Engineer: The target is an MmcQ/YjbR family DNA-binding protein from Bacteroidota: MNIEEAREACIAIKGATETFPFGEDVLVYKIMDKMYAYMALDSKDGEFWLNLKCDPEKAIELREQYTGIKPGFHSNKKYWNTIVLDSDVPDKLIKELILHSVDEVIKKLTKVKQTEYNNLPNS

The starting design is a 72-residue minibinder: SIEAELTRMLNRLKALLGKAQANKAAAEQAAADGTSGKPDEEQQEQIDGYQDEIEVSQNLIEFAESQLADLQ

How does it sit on the target?

Analyst: Every structure and effect here is a model's prediction, plausible but never measured. The binder's second helix makes most of the interface. Its V56 rests against target F22, M35, Y38 and W80, and its L60 against target F22, V26 and Y38. Binder N59 hydrogen bonds to target Y38 and the backbone of target F73, while binder E45 and D52 form salt bridges with target K113 and K53, respectively. From the first helix, binder L13 and L16 also cover target F22.

Engineer: What does E62G do, in the second helix?

Analyst: Predicted binding is greatly improved. The glutamate lies against target F73 and H74 and hydrogen bonds to the latter's backbone, whereas glycine only grazes F73. Losing contacts doesn't explain a gain, though the glutamate may be an awkward fit beside this loop. This variant becomes the parent, the design on which further replacements are made.

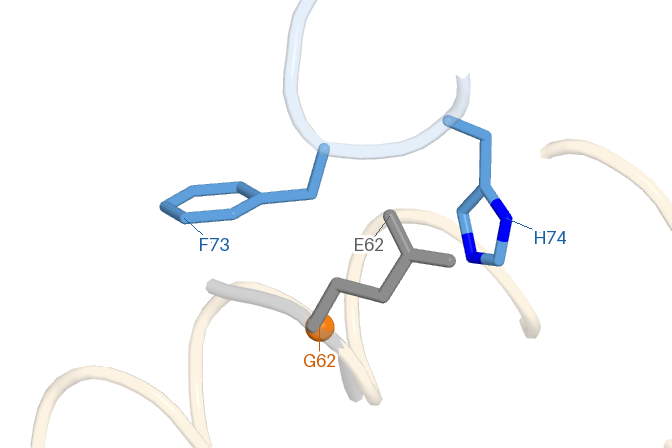
E62G, with the old side chain in gray, the new residue in orange, and target F73 and H74 in blue. Each close-up shows one of several predicted models, with close polar atoms joined by dashes; the description keeps to bonds found in a majority of the models.

Engineer: And V56L, in the same helix?

Analyst: That is expected to be a much weaker binder. Of valine's four partners, leucine keeps only target M35. The pose shifts, and binder R12 loses its contacts with target F22, G23 and D25. Leucine is also hydrophobic, so its length or shape is the likely problem. The parent keeps valine.

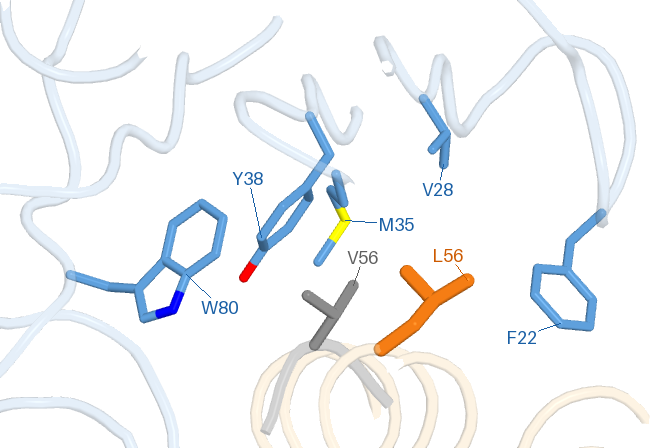
V56L among target F22, M35, Y38 and W80.

Engineer: What about E55L, next door?

Analyst: It is predicted to destabilize the complex considerably, so E55 stays. Glutamate leans on target W80, while leucine meets target S75 and N76 instead. Farther off, binder E41 loses its hydrogen bond to the backbone of target K111. The new loop contacts apparently don't make up for what is lost.

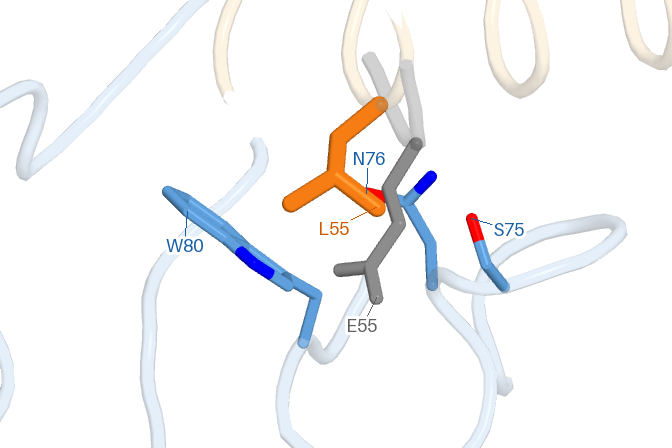
E55L with target S75, N76 and W80.

Engineer: Suppose E41V and D70N come together, at opposite ends of that helix.

Analyst: Predicted binding is sharply reduced, and neither is kept. Binder E41 touches target T110 and hydrogen bonds to target K111. Binder D70 forms a salt bridge with target K44, despite the like charge of target D45 nearby. Neither new residue holds a steady contact. Both ends lose a tether, but their shares of the damage can't be separated.

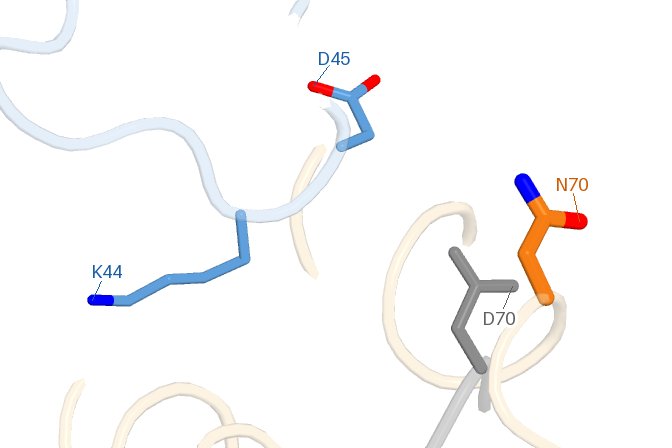
D70N beside target K44 and D45.

Engineer: How does V56W fare?

Analyst: A far weaker binder is expected, and the parent stands. The variant has no reliable placement on the target, so there are no new contacts to read. Tryptophan's double ring is probably too bulky for the space valine fills.

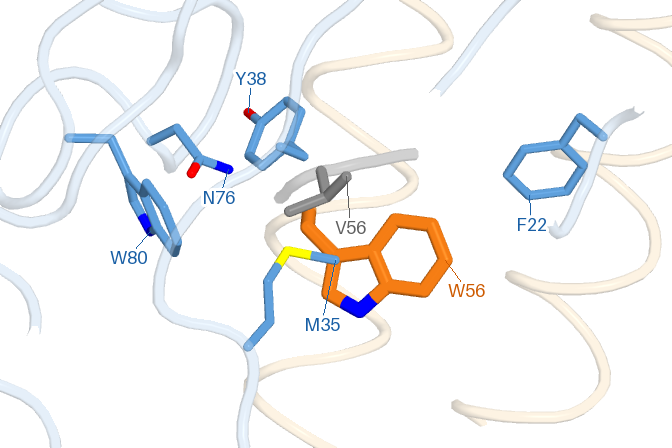
V56W with target F22, M35, Y38 and W80.

Engineer: In the first helix, what happens with E5R and L13F?

Analyst: The pair is predicted to stabilize the complex, and both are carried into the new parent. Binder E5 has no steady partner, but arginine forms salt bridges with target D25 and D42, matching two acidic loop residues with a positive charge. Phenylalanine keeps leucine's contact with target F22 and also reaches target V26, covering more hydrophobic surface. This variant alone can't say which matters.

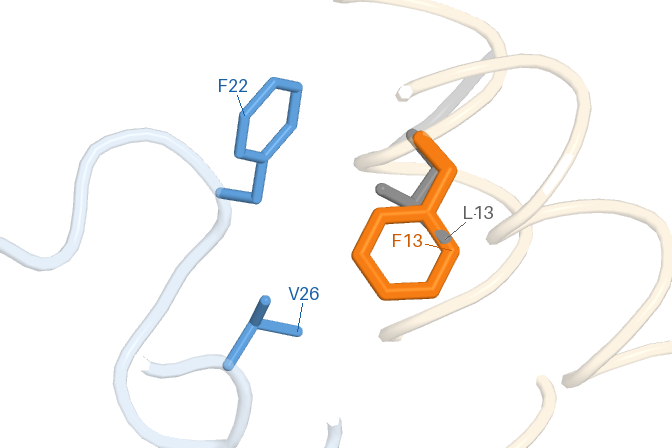
L13F beside target F22 and V26.

Engineer: What about V56I with D70N?

Analyst: Predicted binding is greatly reduced, so the parent takes neither. Isoleucine still meets target F22, M35 and Y38 but misses target W80, and asparagine gives up the salt bridge to target K44. Binder E41 and E45 also lose contacts. Either replacement could be responsible, since neither appears alone.

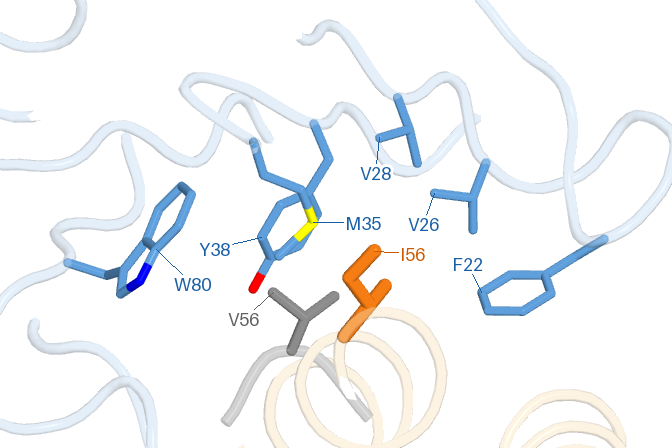
V56I among target F22, M35, Y38 and W80.

Engineer: And V56Y by itself?

Analyst: It is predicted to destabilize the complex severely and is dropped. Tyrosine retains target F22 and M35 but loses target Y38 and W80. Although the site is rich in aromatic residues, it seems to lack room for another ring.

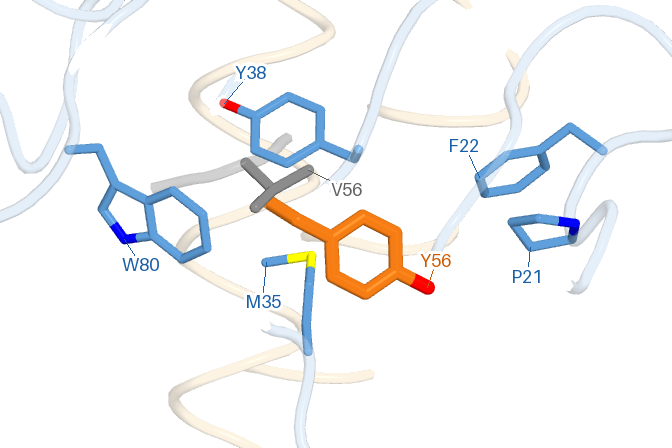
V56Y with target F22, M35, Y38 and W80.

Engineer: Back in the first helix, what does F13A do?

Analyst: Predicted binding is essentially unchanged. Alanine still touches target F22 but no longer reaches target V26. Meanwhile binder R8 gains a salt bridge with target D25, and binder I2 meets target D42. The ring appears dispensable, or these new contacts compensate. The parent keeps F13.

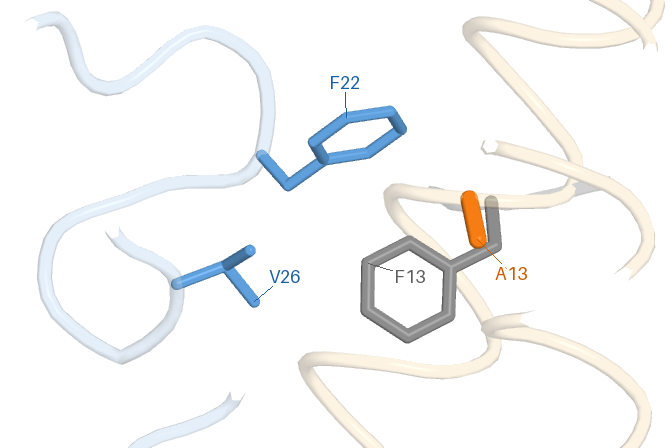
F13A beside target F22 and V26.

Engineer: What if E53V accompanies V56L in the second helix?

Analyst: The result is expected to be a much weaker binder, and both are left behind. Binder E53 only brushes target F22 and M35, and valine there has no lasting contact. Binder L56 now touches target F22, M35 and Y38, but again misses target W80. Since V56L alone is harmful in the earlier parent, it is the likelier cause.

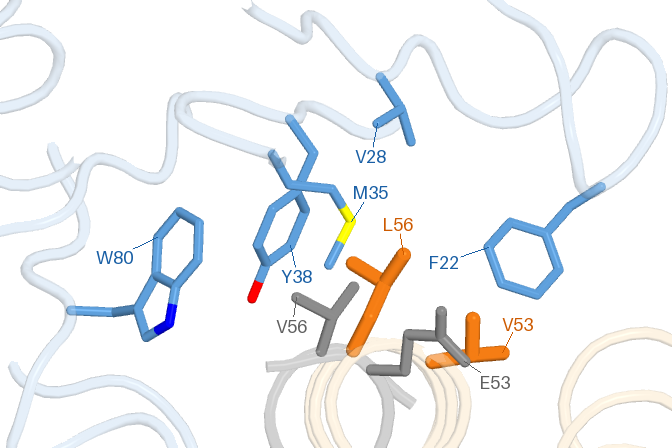
V56L and E53V with target F22, M35, Y38 and W80.

Engineer: How about reversing a charge in the first helix with R5D?

Analyst: That leaves predicted binding about the same. Arginine's salt bridges with target D25 and D42 vanish, and aspartate finds no steady partner. The contacts don't account for this tolerance, though salt bridges exposed to water often contribute little. With F13A also neutral, the earlier gain can't be pinned on either position. R5 stays.

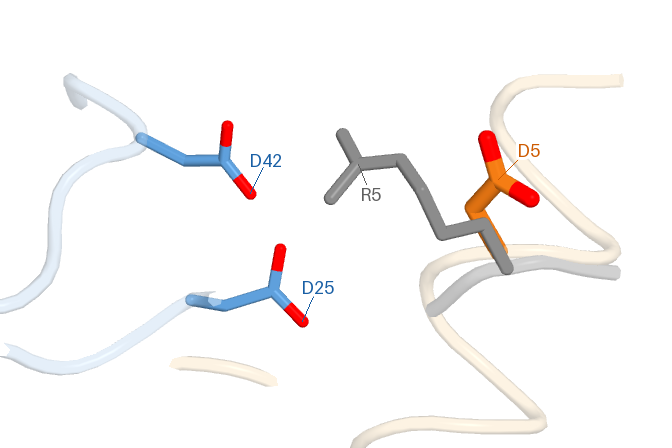
R5D with target D25 and D42.

Engineer: What does Q58M do, in the second helix?

Analyst: It is expected to bind about as well as the parent, which stays in place. Glutamine both touches and hydrogen bonds to target H74, while methionine only touches it. That hydrogen bond seems to count for little.

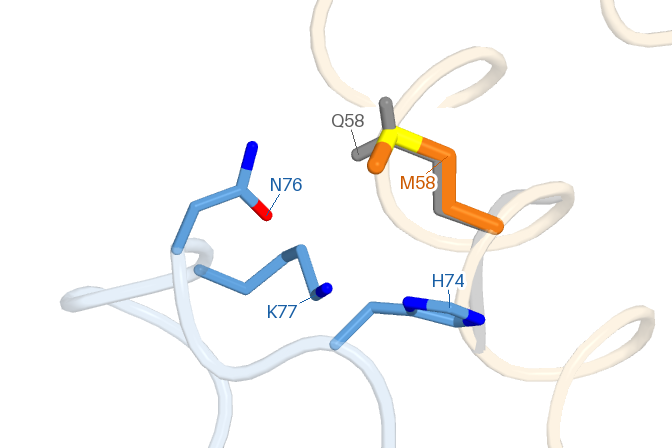
Q58M with target H74, N76 and K77.

Engineer: And Q58T?

Analyst: Again, predicted binding is effectively unchanged. Threonine lies against target H74 and hydrogen bonds to it through the binder's backbone. Three quite different side chains maintain this contact, which suggests a permissive position. The parent retains glutamine.

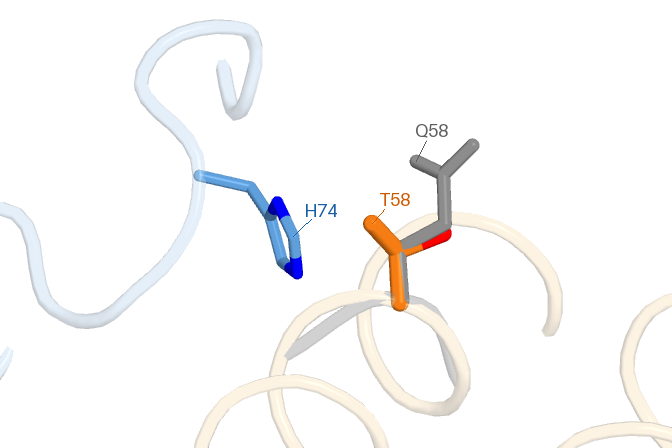
Q58T beside target H74.

Engineer: What about Q67L, near the end of that helix?

Analyst: Predicted binding is improved, and this becomes the parent. Glutamine's hydrogen bond to the backbone of target S43 gives way to leucine resting against target D42 and K44. Binder F63, a turn away, also gains contacts with target K44 and W49. Even charged residues offer nonpolar carbon atoms, especially lysine, so closer packing along this loop plausibly outweighs the lost bond.

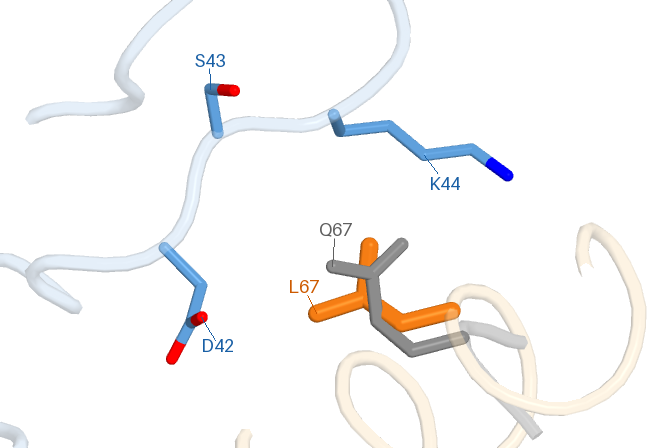
Q67L with target D42, S43 and K44.

Engineer: How does L60S fare, a turn along from binder V56?

Analyst: It is predicted to destabilize the complex greatly, so leucine stays. Binder L60 covers target F22, V26 and Y38, whereas the serine variant has no dependable pose. A small polar side chain would presumably leave that hydrophobic patch poorly filled.

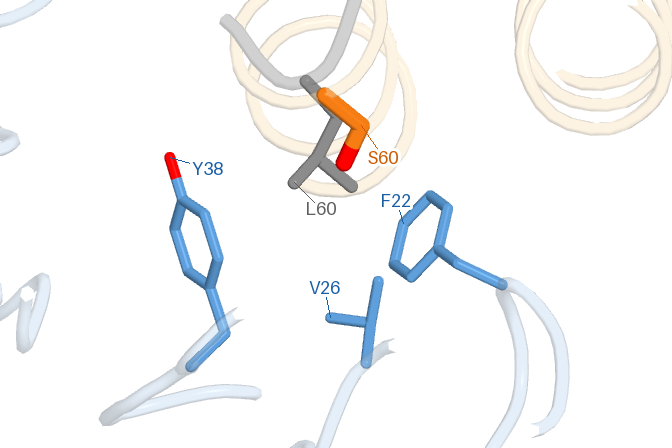
L60S laid onto the parent's pose, with target F22, V26 and Y38.

Engineer: And E55P?

Analyst: Predicted binding is much reduced, and the parent stands. Glutamate lies against target W80, but with proline the binder can't be placed with confidence. Proline lacks the backbone hydrogen that a helix needs for its hydrogen bonding, so it may distort the stretch carrying binder V56.

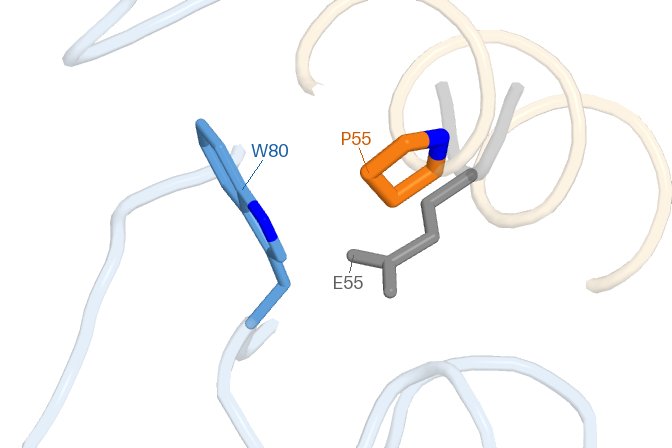
E55P beside target W80.

Engineer: What about F13H with V56I, one in each helix?

Analyst: This is expected to be a far weaker binder, and neither is adopted. In the parent, both positions touch target F22, but the variant's pose is too uncertain to give contacts. Binder position 13 tolerates alanine, and every variant altering V56 fares badly, so I suspect isoleucine. Still, a polar histidine beside target F22 and V26 could contribute.

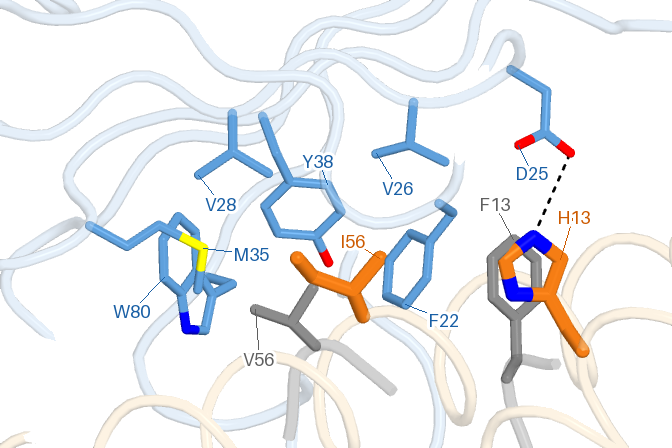
V56I and F13H with target F22, V26, M35, Y38 and W80.

Engineer: Which design is best overall?

Analyst: The one carrying E62G, E5R, L13F and Q67L. It has a confidently modelled interface and is expected to be a much stronger binder than the start. Its sequence is: SIEARLTRMLNRFKALLGKAQANKAAAEQAAADGTSGKPDEEQQEQIDGYQDEIEVSQNLIGFAESLLADLQ

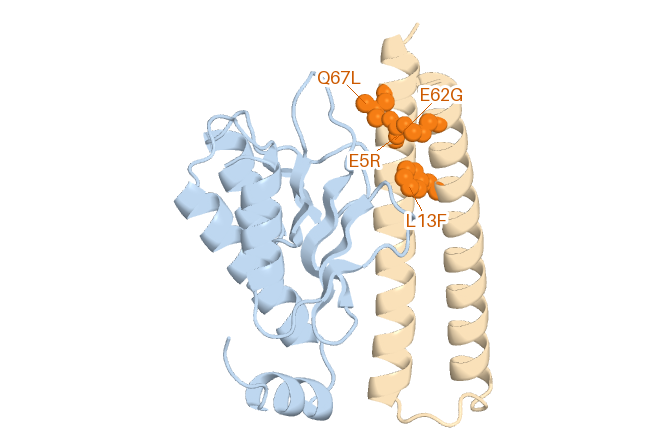
The whole final complex, with the target pale blue, the binder pale orange, and side chains that differ from the start as orange spheres.

Engineer: So what does this target want from a binder?

Analyst: The predictions favor a closely fitted hydrophobic center: valine at binder position 56 against target F22, M35, Y38 and W80, and leucine at 60 over target F22, V26 and Y38. Further along the helix, they prefer glycine to glutamate at 62, and leucine to glutamine at 67. Glutamate is favored at 55, against target W80, as is keeping the acidic pair of binder E41 and D70, whose separate worth is unresolved.

Binder E45, D52, N59 and F63 supply salt bridges, hydrogen bonds and aromatic packing, though no variant tests them. Binder positions 5, 13 and 58 look more forgiving. The predictions argue against larger side chains at 56, a small polar one at 60, and leucine or proline at 55.